The binder covers a mixed surface on an FtsK gamma domain-containing protein from the Bacillus cereus group: parts of several helices and their adjoining loops, with aromatic and aliphatic side chains set among charged ones.

Target sequence: MNVMKHKHMELYEAAKKHVVYRARLGEPVSVSNLQRQFRIGHTWASKIMDQLQQNRVVSAPDPITNQRVVLVNKNTI

Starting minibinder, 76 residues: SSSLSREERLKRRGARRIERIAREFRAASPAGSDEADDARNFLRNARRLRRTDPPGFLRHIRNVLGVSAEDEEEED

Predicted structure:
Amino acid sequence: MNVMKHKHMELYEAAKKHVVYRARLGEPVSVSNLQRQFRIGHTWASKIMDQLQQNRVVSAPDPITNQRVVLVNKNTI
Amino acid sequence: SSSLSREERLKRRGARRIERIAREFRAASPAGSDEADDARNFLRNARRLRRTDPPGFLRHIRNVLGVSAEDEEEED
């Protein structure tokens, strides 16, 4: 019964699959990467990245590179 | 199996999903905000892409929906 998750849940799930796939390829994960992948602006991409971080899919950003480490495939326990 | 028919259904479902996603993001955003502009540009760019680069539009739909290349599933 989560009426308010609808708009962010769908693009969020696509972003989750994308960052996991990108990490498997050894490619960096960042807000700019989400902007290019989904053809969205910085504000929308940042909100999606924040949700991924809150759900522990990605790390906090590296303070120098702003890249994120993907956490989900390492946490199978 | 009719891959053209499946592909056309995916395009229609994807276009509707793109419009819904953008509308809902815009509705949650202040009028005149960067978020509202972002949603508007997202729709405009998707419509242009559909007309000018149909294979690119299919890739964009799959990206937005989270459907991998092997996933040709029906909607819920």
């Amino acid at each position: 019964m989560n009426v308010m998750k609808h708009k962010h849940m769908e693009l969020y799930e696509a972003a989750k699959k994308h960052v996991v796939y990108r990490a498997r390829l050894g490619e960096p994960v960042s807000v700019s990467n989400l902007q290019r992948q989904f053809r969205i602006g910085h504000t929308w991409a940042s909100k999606i990245m924040d949700q991924l971080q809150q759900n522990r899919v990605v790390s906090a950003p590296d303070p120098i590179t702003n890249q994120r480490v993907v956490l989900v495939n390492k946490n199978t326990i | 199996s009719s891959s053209l028919s499946r592909e056309e259904r995916l395009k229609r479902r994807g276009a509707r999903r793109i419009e819904r996603i953008a509308r809902e993001f815009r509705a949650a955003s202040p009028a005149g905000s960067d978020e509202a502009d972002d949603a508007r540009n997202f729709l405009r760019n998707a419509r242009r892409l559909r007309r000018t680069d149909p294979p690119g539009f299919l890739r964009h739909i799959r990206n937005v929906l989270g459907v991998s290349a092997e996933d040709e599933e029906e909607e819920d």

Every structure here, and every gain, loss or tie, comes from calculation rather than measurement. Each candidate carries one or two swaps in the binder and is compared with the parent, the best design up to that point.

The first candidate is F42M, in helix 2, where the binder's Phe42 lies against target Ile40 and Trp44. Predicted affinity falls sharply. The model finds no reliable binding arrangement, perhaps because flexible methionine is a poor substitute for a flat, rigid ring on this hydrophobic patch.

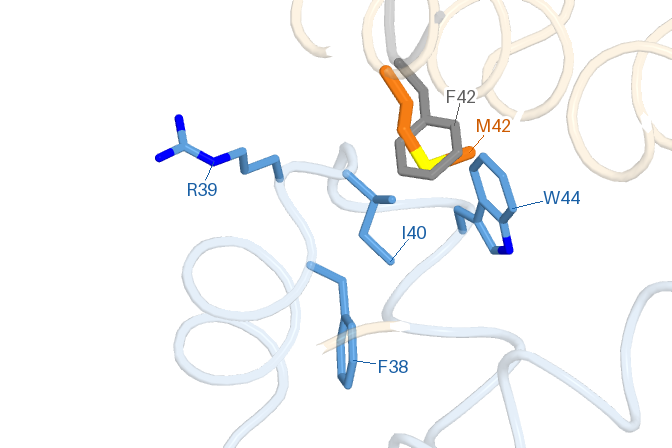
F42M overlaid on the parent's pose near target Ile40 and Trp44, with the old side chain gray, the new one orange and target residues blue. Here and below, any dashes link polar atoms that lie close in one sampled model; a bond that most other predictions lack is treated as absent in the text.

I21T and F25M come together in helix 1. Ile21 touches the target's Glu10 and Trp44, and Phe25 its His8, Trp44 and Lys47. The pair comes out far behind in the prediction, without a dependable pose. Trading a large aliphatic group and a ring for smaller side chains may leave target Trp44 poorly covered, though either swap could be responsible.

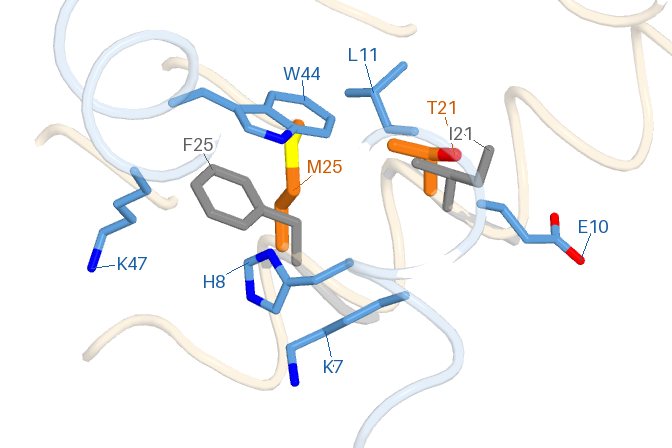
I21T and F25M on the parent's pose, with target His8, Glu10, Trp44 and Lys47.

V64I changes a helix 3 valine that only grazes target Leu11, Ala14 and Phe38. The predicted effect is positive. Isoleucine packs properly against Leu11, suggesting that its extra carbon fills a small gap. Elsewhere, binder Asp34 gains contact with target Thr43, and binder Asp38 hydrogen-bonds to that threonine's backbone. This candidate becomes the parent.

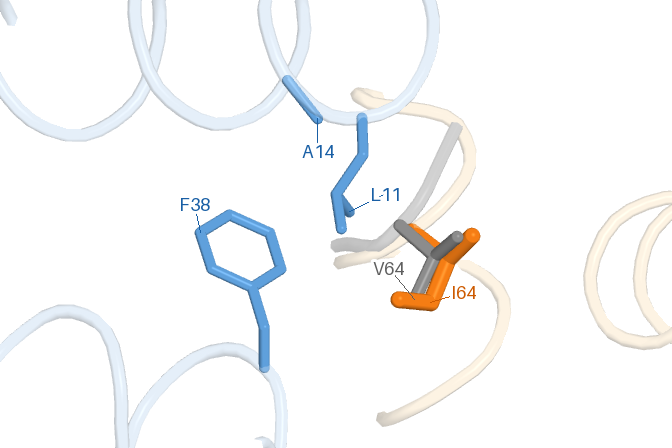
V64I beside target Leu11, Ala14 and Phe38.

Next, D38L is paired with I64N. In helix 2, Asp38 rests on target Gly41 and Trp44 and hydrogen-bonds to the backbone of Thr43 and Trp44, while Ile64 contacts target Leu11. The calculation strongly disfavors the pair and cannot place it with confidence. Both swaps plausibly mismatch their surroundings: leucine's side chain cannot accept hydrogen bonds, and asparagine brings a polar amide to a greasy spot.

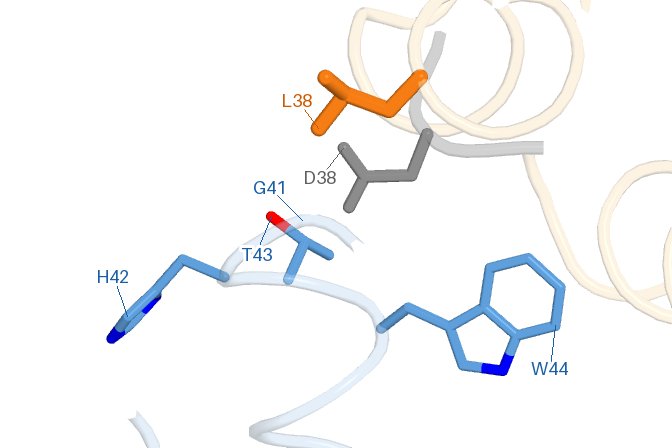
D38L on the parent's pose, by target Gly41, Thr43 and Trp44.

Another candidate combines E24Q, at a helix 1 glutamate that brushes target Lys7 and His8, with I64V, which shortens the residue touching target Leu11. It is less likely to bind, by the model. Gln24 only skims target Glu10, and Val64 still reaches Leu11. The contacts explain little, but the result agrees with the earlier preference for isoleucine.

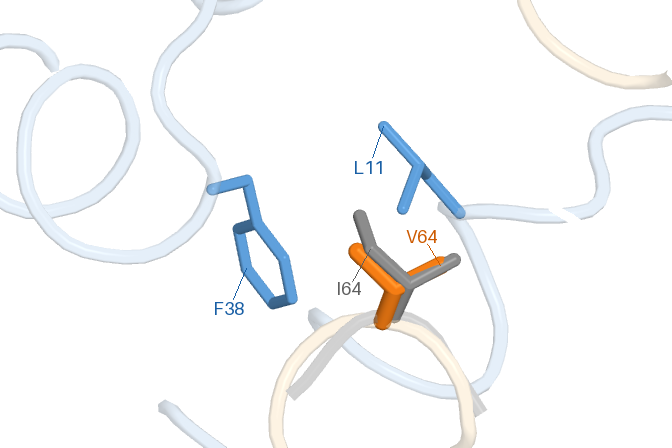
I64V next to target Leu11 and Phe38.

R17H and E24V alter two helix 1 residues: Arg17, which forms a salt bridge with target Glu10, and the lightly engaged Glu24. Here the predicted effect is strongly negative. His17 touches Glu10 and hydrogen-bonds to its backbone, and Val24 meets target Lys7, but the salt bridge is gone. Binder Phe25 also loses target Lys47, and binder Asp34 and Asp38 lose their links to Thr43. Mostly neutral histidine may be an inadequate partner for a carboxylate, although its share of the loss is unknown.

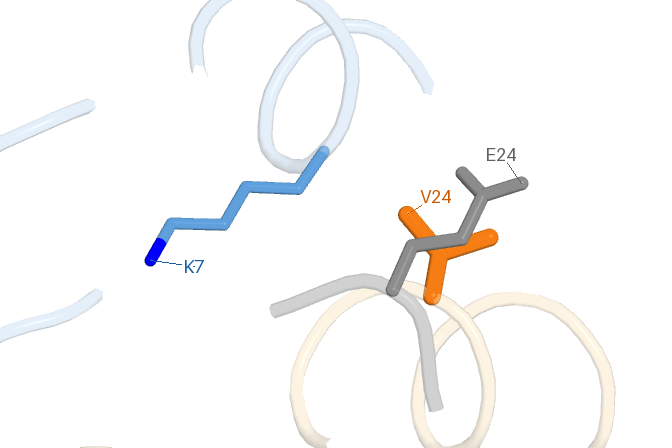
E24V with target Lys7.

With R20Y and L49M, the residues replaced are Arg20 in helix 1, just within reach of target Glu10, and Leu49 in helix 2, which leans on target Arg39. Predicted affinity drops a long way. Tyr20 now packs against Glu10 and Met49 keeps the Arg39 contact, so the contacts do not account for the drop. Losing a positive charge near Glu10 is one possibility.

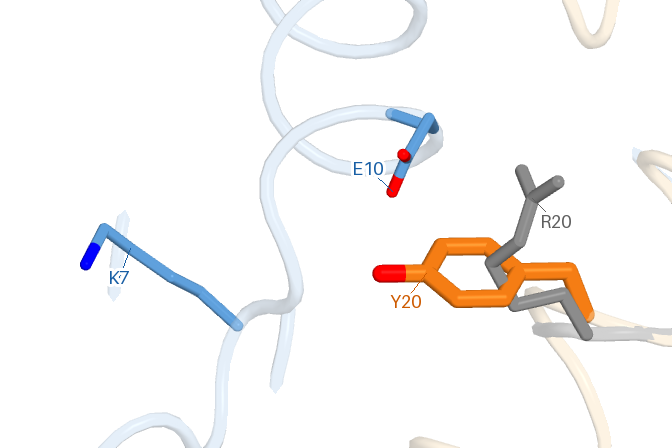
R20Y near target Lys7 and Glu10.

E24W and L49Y put aromatic rings in place of Glu24, at the fringe of target Lys7 and His8, and Leu49, against target Arg39. This candidate lands far behind in the prediction, and its placement is uncertain. One or both rings may be too bulky for these sites.

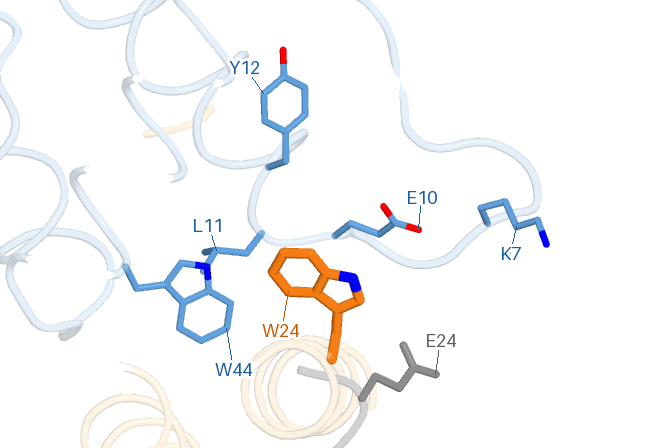
E24W among target Lys7, Glu10, Leu11, Tyr12 and Trp44.

E70A trims a helix 4 glutamate that has no lasting contact with the target. Predicted affinity is essentially unchanged. Alanine makes no steady contact either, as fits a position that this parent hardly uses. The parent keeps Glu70.

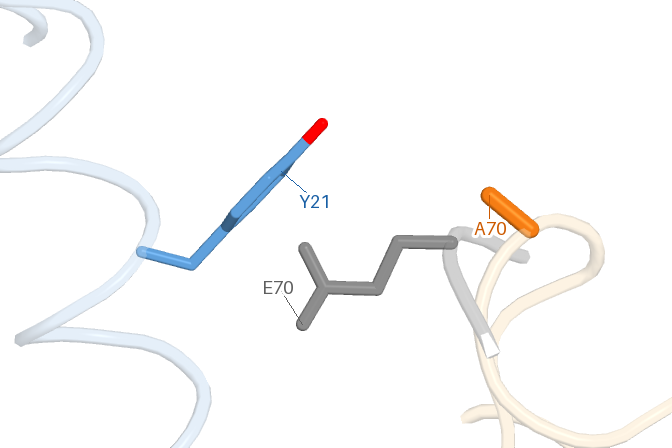
E70A and target Tyr21.

I21M is then tried with F42K. In this parent, Ile21 sits against target Leu11 and Trp44, and Phe42 against target Ile40 and Trp44. By the model, the result is much less likely to bind, and no convincing pose emerges. A charged lysine on a hydrophobic patch is a reasonable suspect, given that methionine alone was disfavored there, but I21M may contribute too.

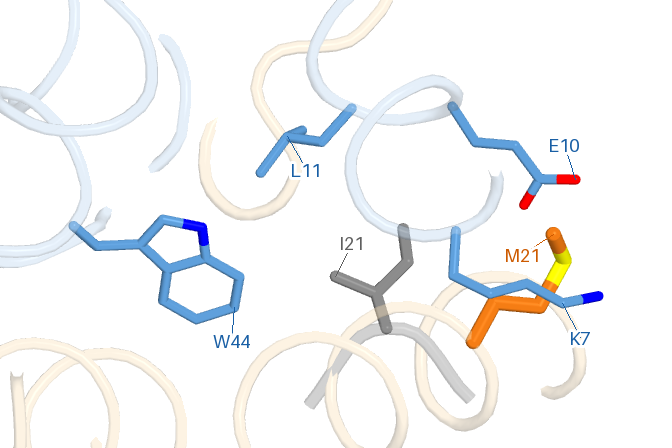
I21M on the parent's pose, near target Glu10, Leu11 and Trp44.

D71E lengthens a helix 4 aspartate that has no regular partner on the target. The calculation rates it about level with the parent. Glutamate preserves the charge and likewise stays unengaged, which probably explains the tie. Asp71 stays.

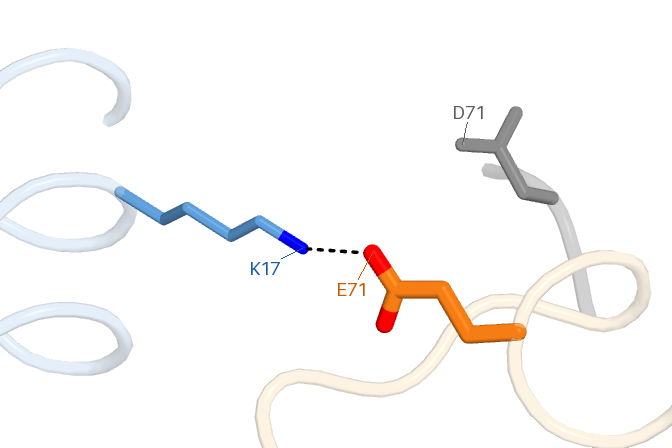
D71E near target Lys17, with the old binder overlaid on the new pose.

The following candidate carries E35R and L49A in helix 2. Glu35 touches target Thr43 and makes a salt bridge with Lys47, while Leu49 lies along target Arg39. Predicted affinity falls steeply, with no trustworthy pose. Arginine would face a like charge and alanine would give up packing surface, so either could be costly.

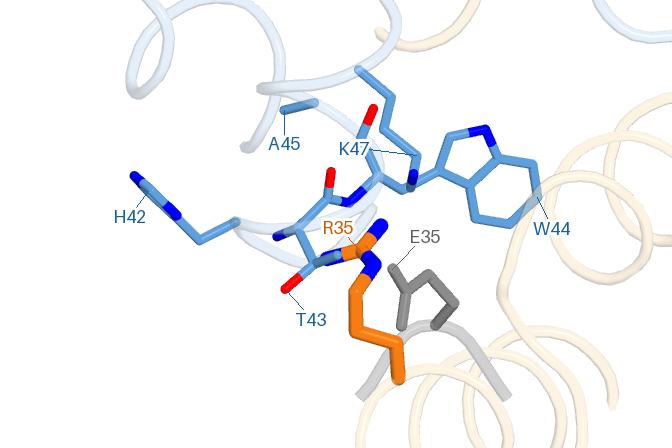
E35R on the parent's pose, beside target Thr43, Trp44 and Lys47.

S68T and A69P change the loop after helix 3 and the start of helix 4, where neither original residue holds a contact with the target. The pair comes out far ahead in the prediction. Pro69 packs on target Tyr21, and Thr68 lightly touches Lys17 and Tyr21. Two salt bridges appear, binder Glu70 to target Arg24 and binder Asp71 to target Lys17. Binder Glu35 also gains target Trp44, while binder Ile21 and Phe42 lose it and Phe25 loses target Lys47.

Proline restricts the backbone, suits a helix's first turn and stacks well on aromatic rings, so it may hold the acidic tail against the target. Neither swap is tested alone, however, and both pass into the new parent.

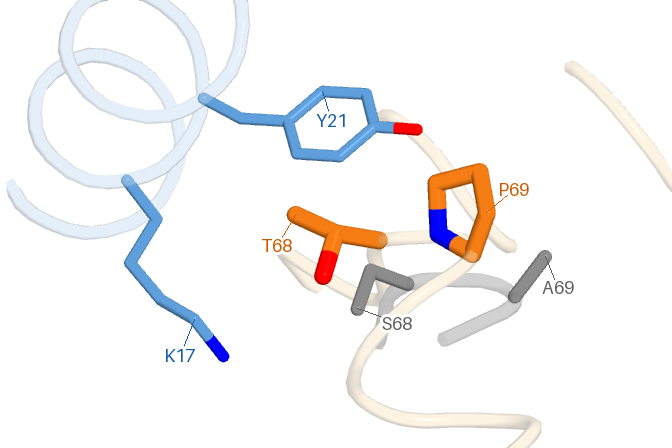
S68T and A69P with target Lys17 and Tyr21.

R26L replaces a helix 1 arginine with no persistent target contact. The predicted effect is negative. Leucine does not engage the target either, but binder Glu35 loses its contact with target Trp44. The cause is unclear and may be an indirect shift between the binder's helices.

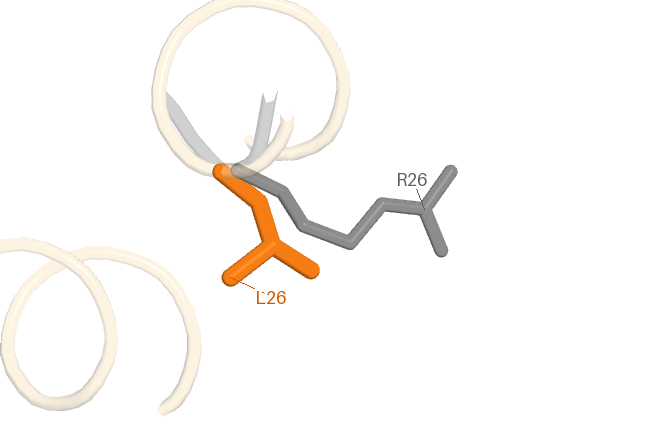
R26L, with no target residue close enough to be drawn.

E70M revisits Glu70, which now lies on target Tyr21 and pairs with Arg24. The swap is disfavored by the calculation. Methionine touches both residues but cannot form the salt bridge. Further off, binder Phe25 gains target Met9, and Trp44 on the target regains binder Phe42 while losing Glu35. Set beside the neutral E70A, this suggests that the charge matters only once the tail is docked.

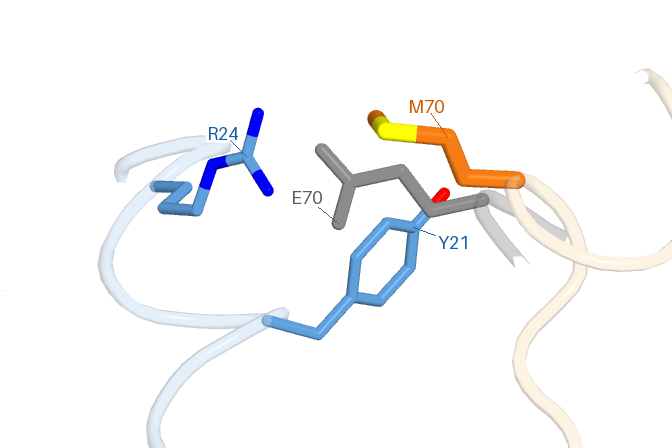
E70M against target Tyr21 and Arg24.

E35K is combined with G66A. Glu35 contacts target Thr43, Trp44 and Lys47, with a backbone hydrogen bond to Trp44 and a salt bridge to Lys47. Gly66, in the loop, hydrogen-bonds through its backbone to target Lys17. This candidate is far less likely to bind, by the model, which settles on no reliable pose. Charge repulsion is again plausible, and alanine may also strain a turn that suits glycine.

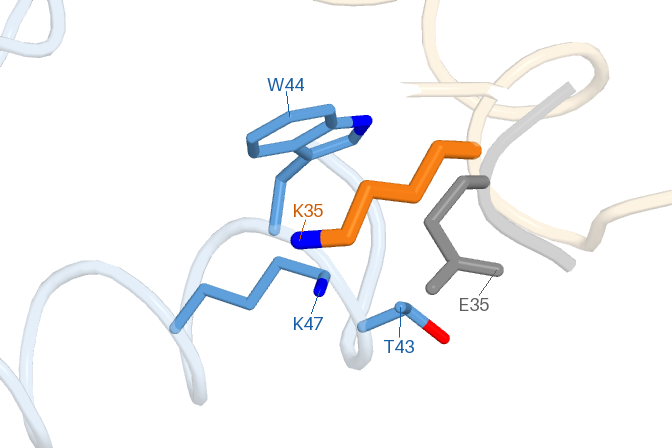
E35K on the parent's pose, with target Thr43, Trp44 and Lys47.

D38E arrives with P55E. Asp38 touches target Gly41 and Trp44 and hydrogen-bonds to the Thr43 backbone, whereas Pro55, in helix 3, has no steady target contact. Predicted affinity rises. Glu38 packs against all three target residues and hydrogen-bonds to the backbone of Thr43 and Trp44 as well as the Thr43 side chain. Binder Phe25 picks up target Met9, and Glu55 stays clear of the target. The longer acid probably reaches the exposed backbone NH groups at the start of this target helix more easily, though P55E could help indirectly. Both swaps are kept.

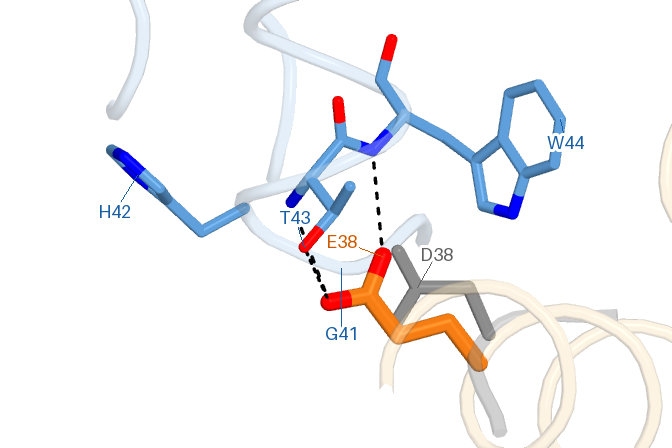
D38E beside target Gly41, His42, Thr43 and Trp44.

That candidate is the best overall. With D38E, P55E, V64I, S68T and A69P, it is far ahead of the starting design in the prediction, and its interface is modelled with confidence.

Final sequence: SSSLSREERLKRRGARRIERIAREFRAASPAGSDEADEARNFLRNARRLRRTDPEGFLRHIRNILGVTPEDEEEED

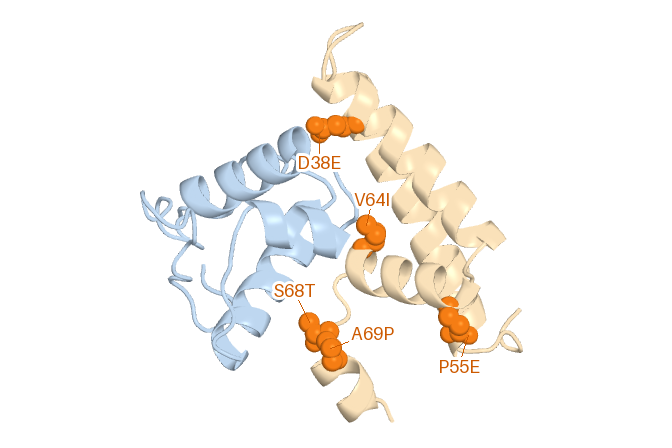
The final complex, with the target pale blue, the binder pale orange and side chains that differ from the start as orange spheres.

For this target, the predictions favor a hydrophobic center: binder Ile21 and Ile64 on target Leu11, Phe25 on target Met9, Ile40 and Trp44, and Phe42 on target Ile40. Single swaps support isoleucine over valine at binder position 64 and phenylalanine over methionine at 42. Nearby, binder Leu49 and His60 rest on target Arg39, and Asn63 hydrogen-bonds to target Gln37.

Around that center, the predictions favor complementary polar groups. Binder Arg17 and Arg20 pair with target Glu10, Glu35 pairs with target Lys47, and Glu38 accepts hydrogen bonds from target Thr43 and Trp44. In the tail, the favored Thr68 and Pro69 lie on target Tyr21, with binder Glu70 meeting target Arg24, and Gly66 and Asp71 meeting target Lys17.

The calculations argue against polar residues in the center, a positive charge at binder position 35, removing the charges that form salt bridges, and large rings at binder positions 24 and 49. Most of these warnings come from paired swaps, so they are tentative for any one position. Even binder Arg26, away from the interface, is predicted to be better kept than changed to leucine.